Q: The target is a bacterial mRNA interferase.

Target sequence: MTRGEIWWVDLGIPFGSEPGFQRPVLIVQNNAFNHSNINTIIVVPLTTNLHLATAPGNSMLKKEDTNLSKDSIVNVSQIVTIDRERFIKKVTEIKNKHMKKVEEGMKLVLSLES

Starting minibinder: LREEFRELYRQMREVYREAVEAYRRRGGEELLEALWELQDQLEEVQKILLRLLRQGDNQDEREFNASKRRLYSTMRRIRRIIAAQ

Predicted structure:
């Protein structure tokens, strides 16, 4: 599991408005942590609700860039930490240009300096 | 409206558990795709419900009913996939 990879994961039954069920996620955790003994991975879920493309910080990934069946939105406001056991299967690794857009969105949502 | 959503959510939890079990036995990307749609559709139903509860009109009610129909359609599709193996 490496930063920039998209994986199918099982988030389980959601609590309230939290992301849930089985869905694709983007790994955004630093690789020094990914390749360590830590049991958790920080991810951002993908949604097919394309209306969320206009939400500040979100970015679109076309299906051609993800090898998923639909266009999707990287929904940065739902950044979450999950256990390694929740990971089902790797889908792809996205190109650096898409990862840079996601990074700018996370900086905005988390109020981090660019 | 709240009662309708609670029942819908209960049915979804059941469909989800069945689908996860079926996926563990047999796999299948079709199940993963359908479960992805299910969560996104639930979020849409919740958003419309909240709007309707605050100051909704006939347009919001029609949107709520349409969003519920899509969610039920996805749940039926998941059950058909499970039944087919």
């Amino acid at each position: 599991m490496t930063r920039g990879e998209i994986w199918w994961v099982d988030l389980g039954i959601p609590f309230g408005s939290e992301p849930g069920f089985q869905r694709p996620v983007l790994i955004v955790q630093n690789n020094a942590f990914n390749h360590s003994n830590i049991n958790t991975i920080i991810v951002v879920p993908l949604t097919t609700n394309l209306h969320l493309a206009t939400a500040p910080g979100n970015s679109m990934l076309k299906k051609e860039d993800t090898n998923l069946s639909k266009d999707s939105i990287v929904n940065v406001s739902q950044i979450v930490t999950i256990d390694r056991e929740r990971f089902i299967k790797k889908v792809t690794e996205i190109k650096n240009k898409h990862m840079k857009k996601v990074e700018e969105g996370m900086k905005l949502v988390l109020s981090l300096e660019s | 409206l709240r009662e309708e959503f609670r029942e819908l959510y209960r049915q979804m939890r059941e469909v989800y558990r069945e689908a996860v079990e079926a996926y563990r036995r047999r796999g299948g990307e079709e199940l993963l795709e359908a479960l992805w749609e299910l969560q996104d559709q639930l979020e849409e139903v919740q958003k419309i419900l909240l709007r309707l509860l605050r100051q909704g009109d006939n347009q919001d009610e029609r949107e709520f009913n349409a969003s519920k129909r899509r969610l039920y359609s996805t749940m039926r599709r998941i059950r058909r996939i499970i039944a087919a193996q």

All structures and binding effects discussed here are computed, not measured.

The first design substitutes L32I in the binder's second helix. The starting binder has no reliable placement on the target, so the leucine's contacts are unknown. Does L32I undermine the design?

A: Yes, predicted binding falls. The isoleucine variant has no reliable placement either, so contacts cannot explain why. The starting sequence remains the baseline.

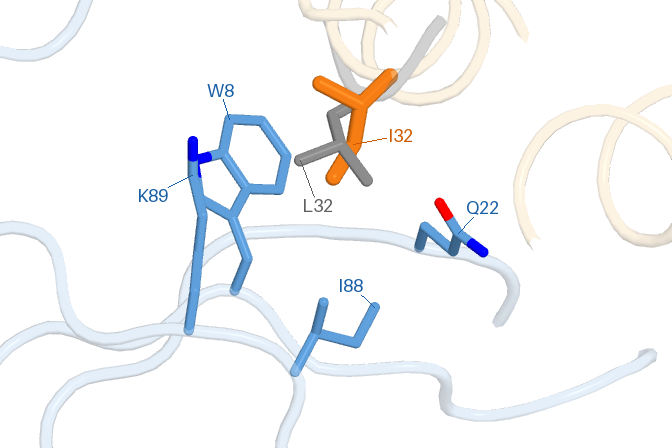
Binder substitution L32I, with the old side chain gray, the new one orange, and target W8, Q22, I88 and K89 blue. The close-ups each come from a single predicted structure, whose polar contacts are dashed; the text goes by what most predictions agree on, which may be fewer bonds.

Q: L35Q/Q46R/K47R also changes helix 2, again with no known contacts to go on. Does it reduce binding?

A: No, predicted binding rises greatly, and this becomes the baseline. The binder now takes a defined position: its Q35 rests against target Q22, its R46 hydrogen-bonds to target S17, and its R47 grazes target H51. Glutamine may suit a polar neighbor better than leucine, and arginine offers reach, but no substitution can be credited individually.

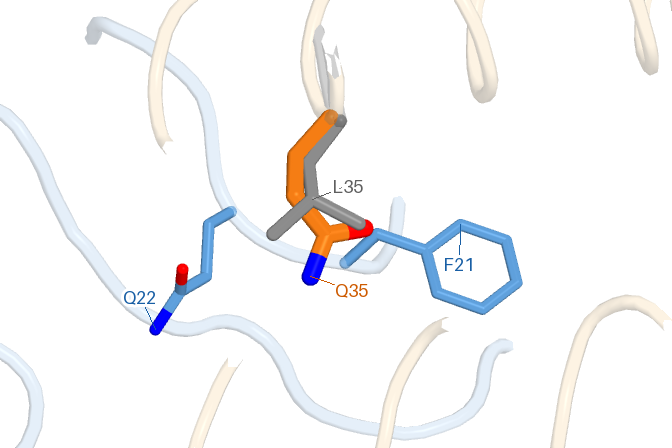
L35Q beside target F21 and Q22.

Q: Binder L32 now sits against target W8 and Q22. Binder D40 forms a salt bridge with target R23 and hydrogen bonds with target T47, T48 and N49, while binder E43 brushes target N49 and Q78. Would an L32F/D40Q/E43N variant lose grip?

A: Yes, its grip is expected to loosen. F32 adds contact with target I88, but N43 has no steady partner, and Q40 loses the salt bridge and keeps a hydrogen bond only to target T48. Removing the charge at position 40 is a plausible cause, though it is not isolated.

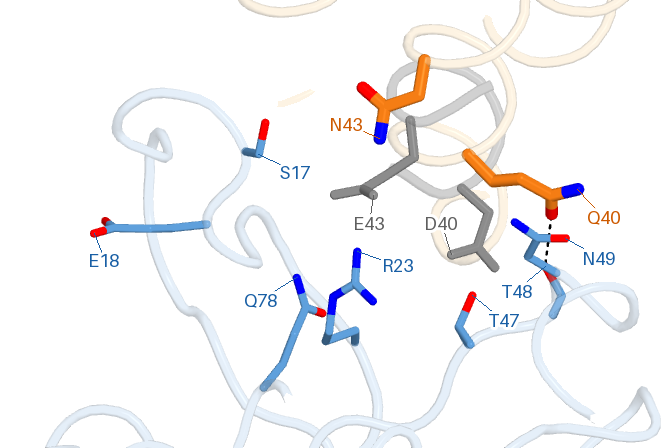
D40Q/E43N with target S17, E18, R23, T47, T48, N49 and Q78.

Q: I'm thinking about Q39G, where the binder's glutamine lies against target G20 and F21. Is it worth it?

A: Probably, yes. A gain in binding is predicted, and Q39G joins the baseline. Glycine only skims target F21 and R23, but neighboring binder L38 now meets target F21. Binder V20 and D40 lose some packing against target Q22 and T48, respectively. Glycine usually costs helix stability, so the benefit may come from clearing a crowded spot and letting the helix settle.

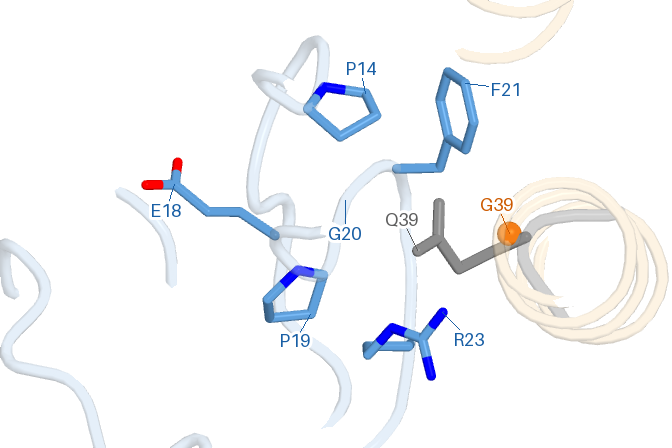
Q39G among target P14, E18, P19, G20, F21 and R23.

Q: In helix 1, binder Y16 hydrogen-bonds to target D10 and lies against target G12, I13 and F21. In helix 2, E33 touches target W8 and hydrogen-bonds to target S69, and E37 just reaches target K70. Does Y16Q/E33H/E37Y undermine what the baseline does well?

A: Yes, severely, according to the prediction. Q16 keeps only target F21, and binder L38 loses its contact with that ring. H33 still engages target W8 and S69, and Y37 gains packing against target T48 and K70. The missing tyrosine at position 16 is the likeliest culprit, though the other substitutions may contribute.

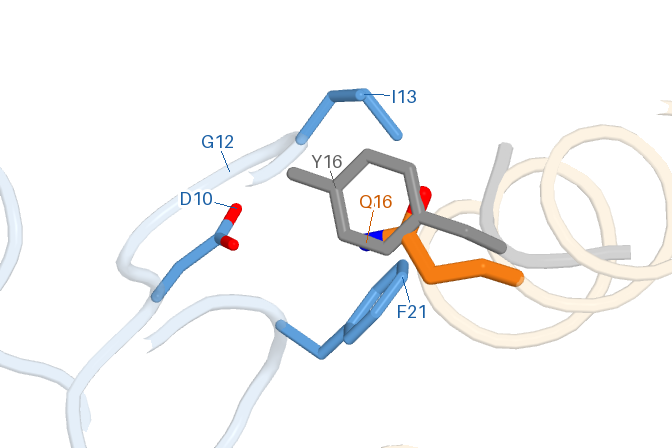
Y16Q with target D10, G12, I13 and F21.

Q: Binder N58, in helix 3, has no lasting contact with the target. Does N58R reduce binding?

A: No, predicted binding holds. The longer, positively charged arginine finds no partner either, and the substitution is not carried forward.

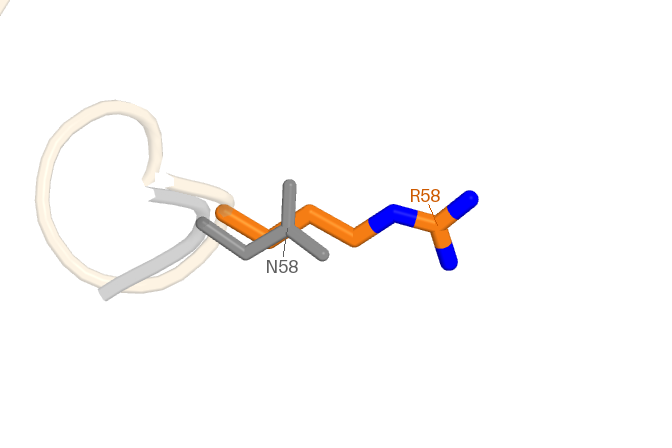
N58R, with no target residue close enough to draw.

Q: Binder E4, early in helix 1, also lacks a steady target partner. Would an E4Q variant lose grip?

A: No, its modelled grip stays the same. Glutamine likewise stays out of the interface, which suggests this charge matters little. The baseline is unchanged.

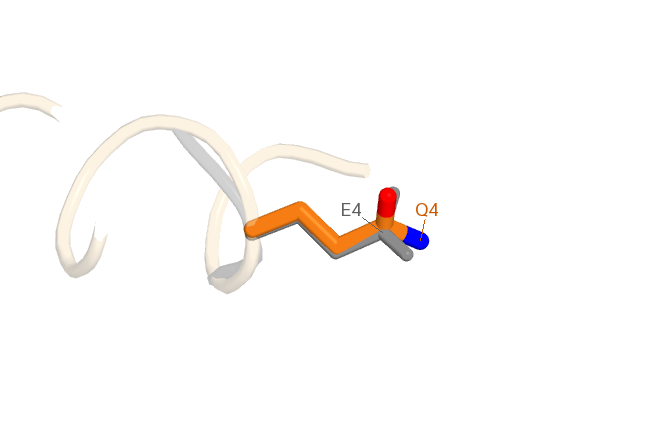
E4Q, with no target residue in drawing range.

Q: What about E61L, replacing a helix 3 glutamate that does not engage the target? Is that worthwhile?

A: Not for binding, as no change is expected. Leucine finds no target surface to bury itself against, and the baseline keeps E61.

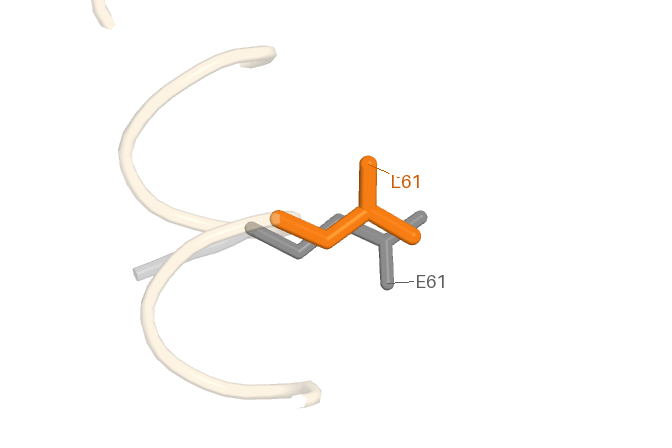
E61L, with no target residue near enough to show.

Q: Back at binder L32, which nestles against target W8 and Q22, does L32Y undermine the baseline?

A: Yes, predicted binding drops sharply. Tyrosine keeps target W8 and reaches target I88 but gives up target Q22. Its long, rigid side chain may fit poorly here. The isoleucine and phenylalanine designs also fare worse, hinting that leucine's particular shape matters, although the former has no reliable placement and the latter carries other substitutions.

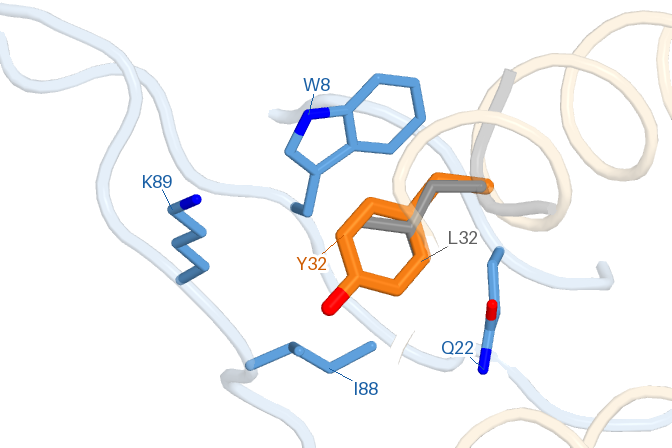
L32Y with target W8, Q22, I88 and K89.

Q: Binder W36 is surrounded by target W8, R23, P24, L46, T48, L68 and S72, and hydrogen-bonds to the target backbone at Q22 and L46. Binder D40 holds target R23 and the T47 to N49 stretch, while binder V20 grazes target D10 and Q22. Does V20Y/W36L/D40S reduce binding?

A: Yes, a large reduction is predicted. L36 keeps the backbone bond to target Q22 but loses target L46, L68 and S72. S40 still hydrogen-bonds to target T47 and T48 but cannot form the salt bridge, and Y20 leans on target D10. An underfilled pocket and a lost charge pair could both contribute, in unknown shares.

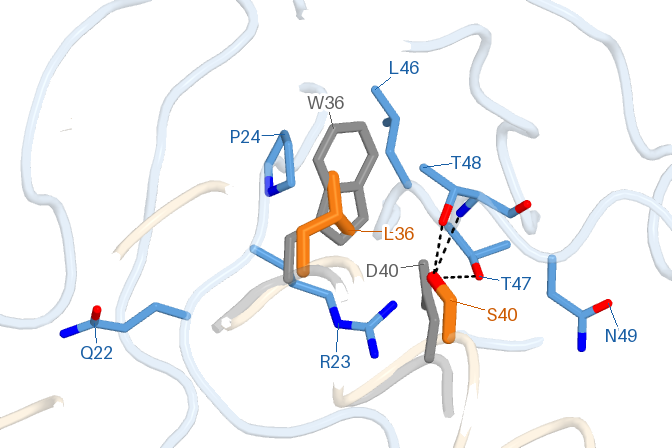
W36L/D40S with target Q22, R23, P24, L46, T47, T48 and N49.

Q: In the current baseline, binder E43 forms a salt bridge with target R23, while binder R26 and S67 have no steady target contacts. Would R26H/E43L/S67A lose grip?

A: No, the computed grip is about the same, and the baseline stands. H26 and A67 remain uninvolved, while L43 settles against target S17. That packing may offset the lost bridge, or the bridge may be worth little.

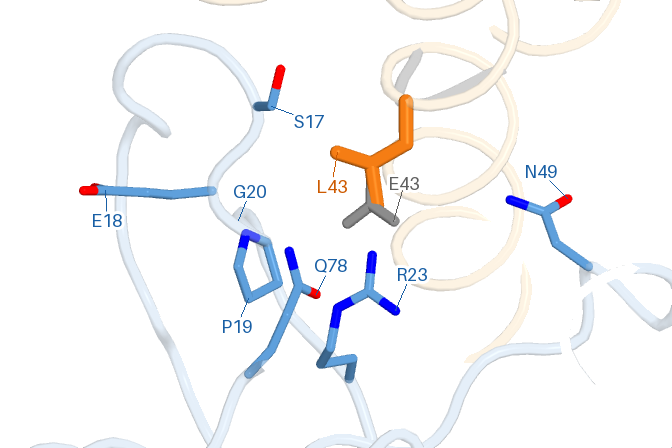
E43L with target S17, E18, P19, G20, R23, N49 and Q78.

Q: Binder Y9, in helix 1, touches target I13 and hydrogen-bonds to the backbone of target P14. Is Y9F worth making?

A: Not for binding, where no change is predicted, so Y9 stays. Phenylalanine loses the hydrogen bond but rests against both target residues. The ring appears to be enough for this nonpolar patch.

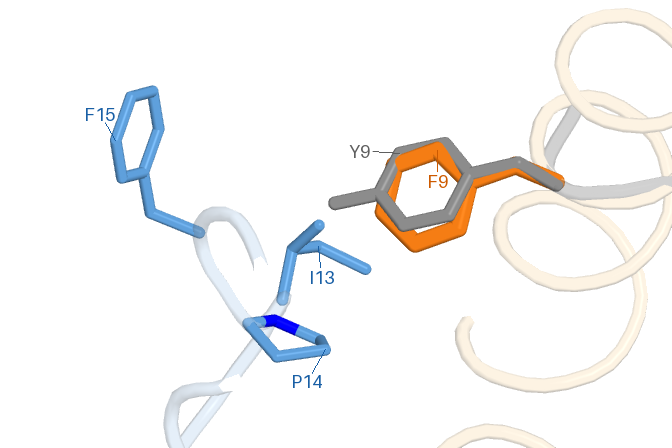
Y9F beside target I13, P14 and F15.

Q: Y16N alone replaces the binder tyrosine that spans target D10, G12, I13 and F21. Does it undermine the baseline?

A: Yes, modelled binding weakens. Asparagine retains target I13 and F21 but loses target G12 and D10, including the hydrogen bond. Glutamine also misses those residues, so a small amide seems unable to match tyrosine's reach and broad surface.

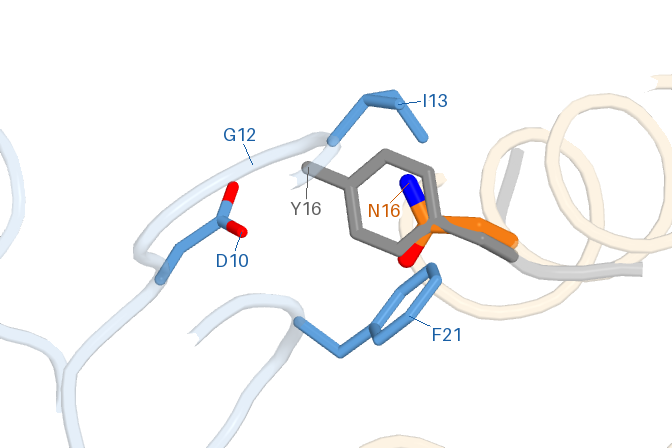
Y16N with target D10, G12, I13 and F21.

Q: Binder Y9 engages target I13 and P14, binder L50 only brushes target S17, and binder R77 has no steady target partner. Does Y9F/L50Q/R77E reduce binding?

A: No, binding is predicted to hold, and the baseline stays. F9 again covers target I13 and P14, while Q50 and E77 make no lasting contacts. Binder D40 and R46 lose packing against target N49 and S17, respectively, apparently at little cost.

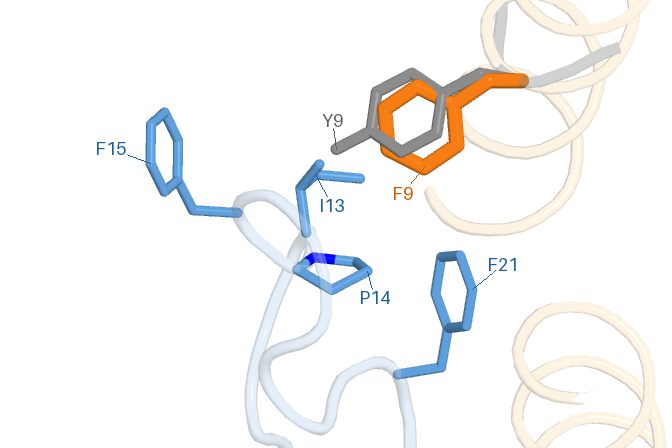
Y9F with target I13, P14, F15 and F21.

Q: Binder V20 is only in glancing contact with target D10 and Q22. Would a V20R variant lose grip?

A: No, its expected grip is unchanged. Arginine could in principle pair with target D10, but it only skims the same residues and forms no salt bridge. The baseline keeps valine.

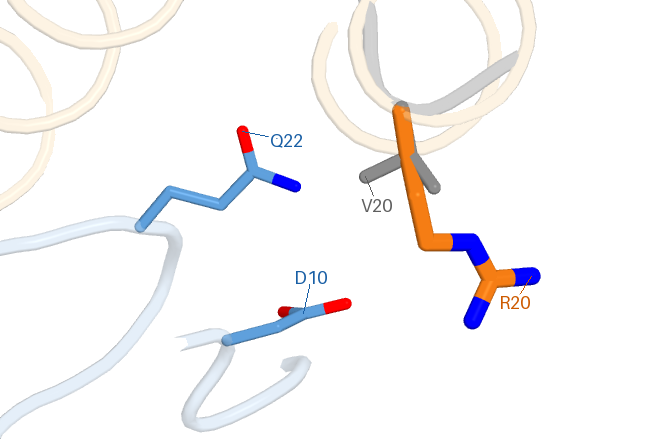
V20R near target D10 and Q22.

Q: I'm considering Y9F/V20R/E43L together. The old residues supply the hydrogen bond to target P14, light contact with target D10 and Q22, and a salt bridge to target R23, respectively. Is it worth it?

A: Not for binding, as the prediction is level with the baseline. F9 meets target I13 and P14, R20 stays marginal, and L43 lies against target S17 and P19. Binder R46 gains a hydrogen bond to the backbone of target G16. These exchanges seem to balance, and none is kept.

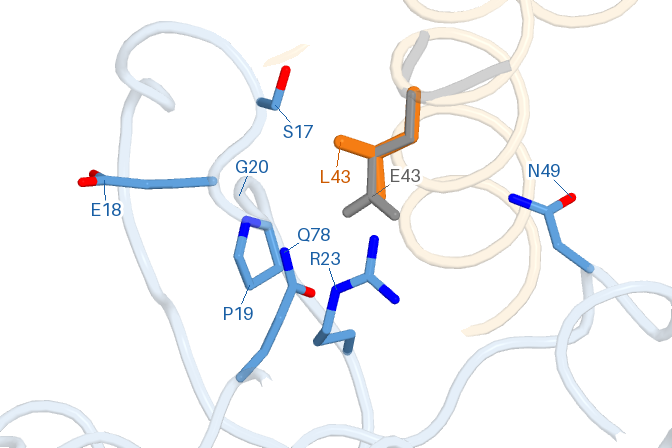
E43L amid target S17, E18, P19, G20, R23, N49 and Q78.

Q: Does E43L by itself undermine the baseline, given the glutamate's salt bridge to target R23?

A: No, it is predicted to keep pace, though it is not adopted. Leucine again contacts target S17. The bridge from position 43 looks dispensable, perhaps because binder D40 also pairs with target R23.

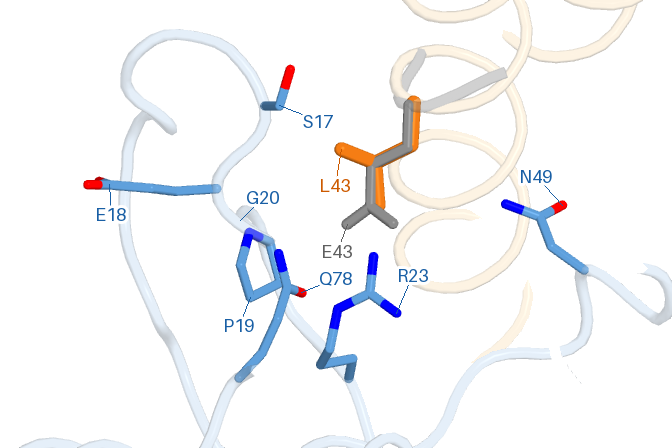
E43L near target S17, E18, P19, G20, R23, N49 and Q78.

Q: R77E alone reverses a helix 3 charge that has no steady target contact. Does it reduce binding?

A: No, computed binding holds. Glutamate makes no lasting contact either, which probably explains the indifference. R77 remains in the baseline.

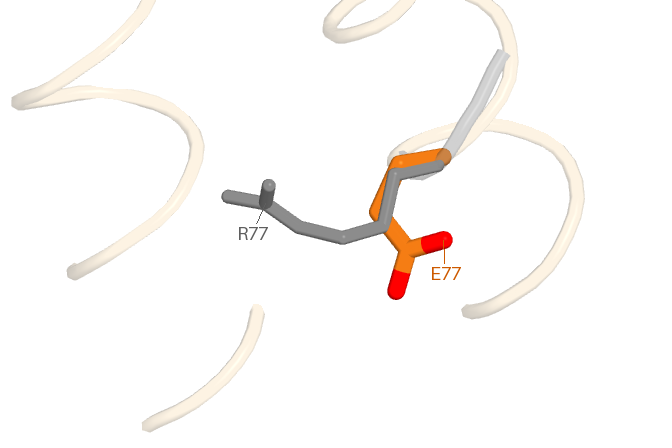
R77E, with no target residue close enough to appear.

Q: Binder V20 grazes target D10 and Q22, while binder N58 and E61 are outside the interface. Would V20R/N58R/E61L lose grip?

A: No, its predicted grip stays about the same. R20 still just reaches those target residues, and R58 and L61 find no partners. The added positive charge brings no apparent benefit, and the baseline stands.

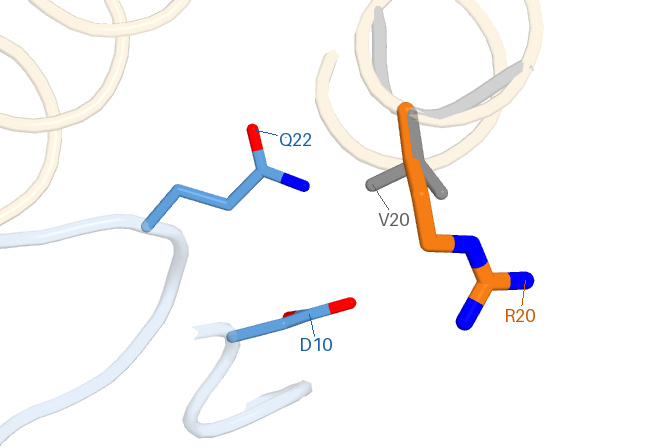
V20R beside target D10 and Q22.

Q: Which design is best overall?

A: The one carrying L35Q/Q39G/Q46R/K47R. It is predicted to bind far better than the start, with a confidently modelled interface.

Final sequence: LREEFRELYRQMREVYREAVEAYRRRGGEELLEAQWELGDQLEEVRRILLRLLRQGDNQDEREFNASKRRLYSTMRRIRRIIAAQ

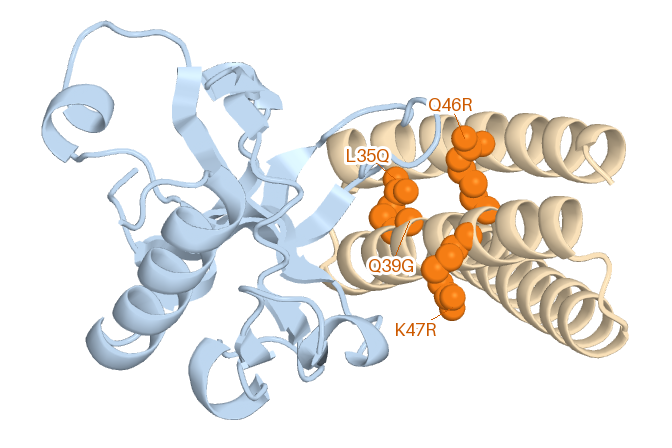
The whole final complex, with the target pale blue, the binder pale orange, and side chains that differ from the start as orange spheres.

Q: What does this target want from a binder?

A: The predictions favor an interface centered on binder helix 2. Tryptophan at 36 fills the pocket around target W8, P24 and L46, and aspartate at 40 links target R23 with the T47 to N49 stretch, although evidence for both comes from combined substitutions. Single substitutions support leucine at 32 against target W8 and Q22, glycine at 39 beside target F21, and tyrosine at 16, in helix 1, reaching target D10.

Binder Q35, R46 and R47 are favored as a group, meeting target Q22, S17 and H51, respectively. Nonpolar binder M12, L38 and L42 gather around target F21, and binder E44 hydrogen-bonds to target N49 and H51, though these positions are untested. Binder positions 9, 20 and 43 tolerate some change, and the helix 3 substitutions bring no predicted gain.

The predictions argue against aromatic rings at 32 and small amides at 16 and, less certainly, against shrinking W36 or removing the charge of D40.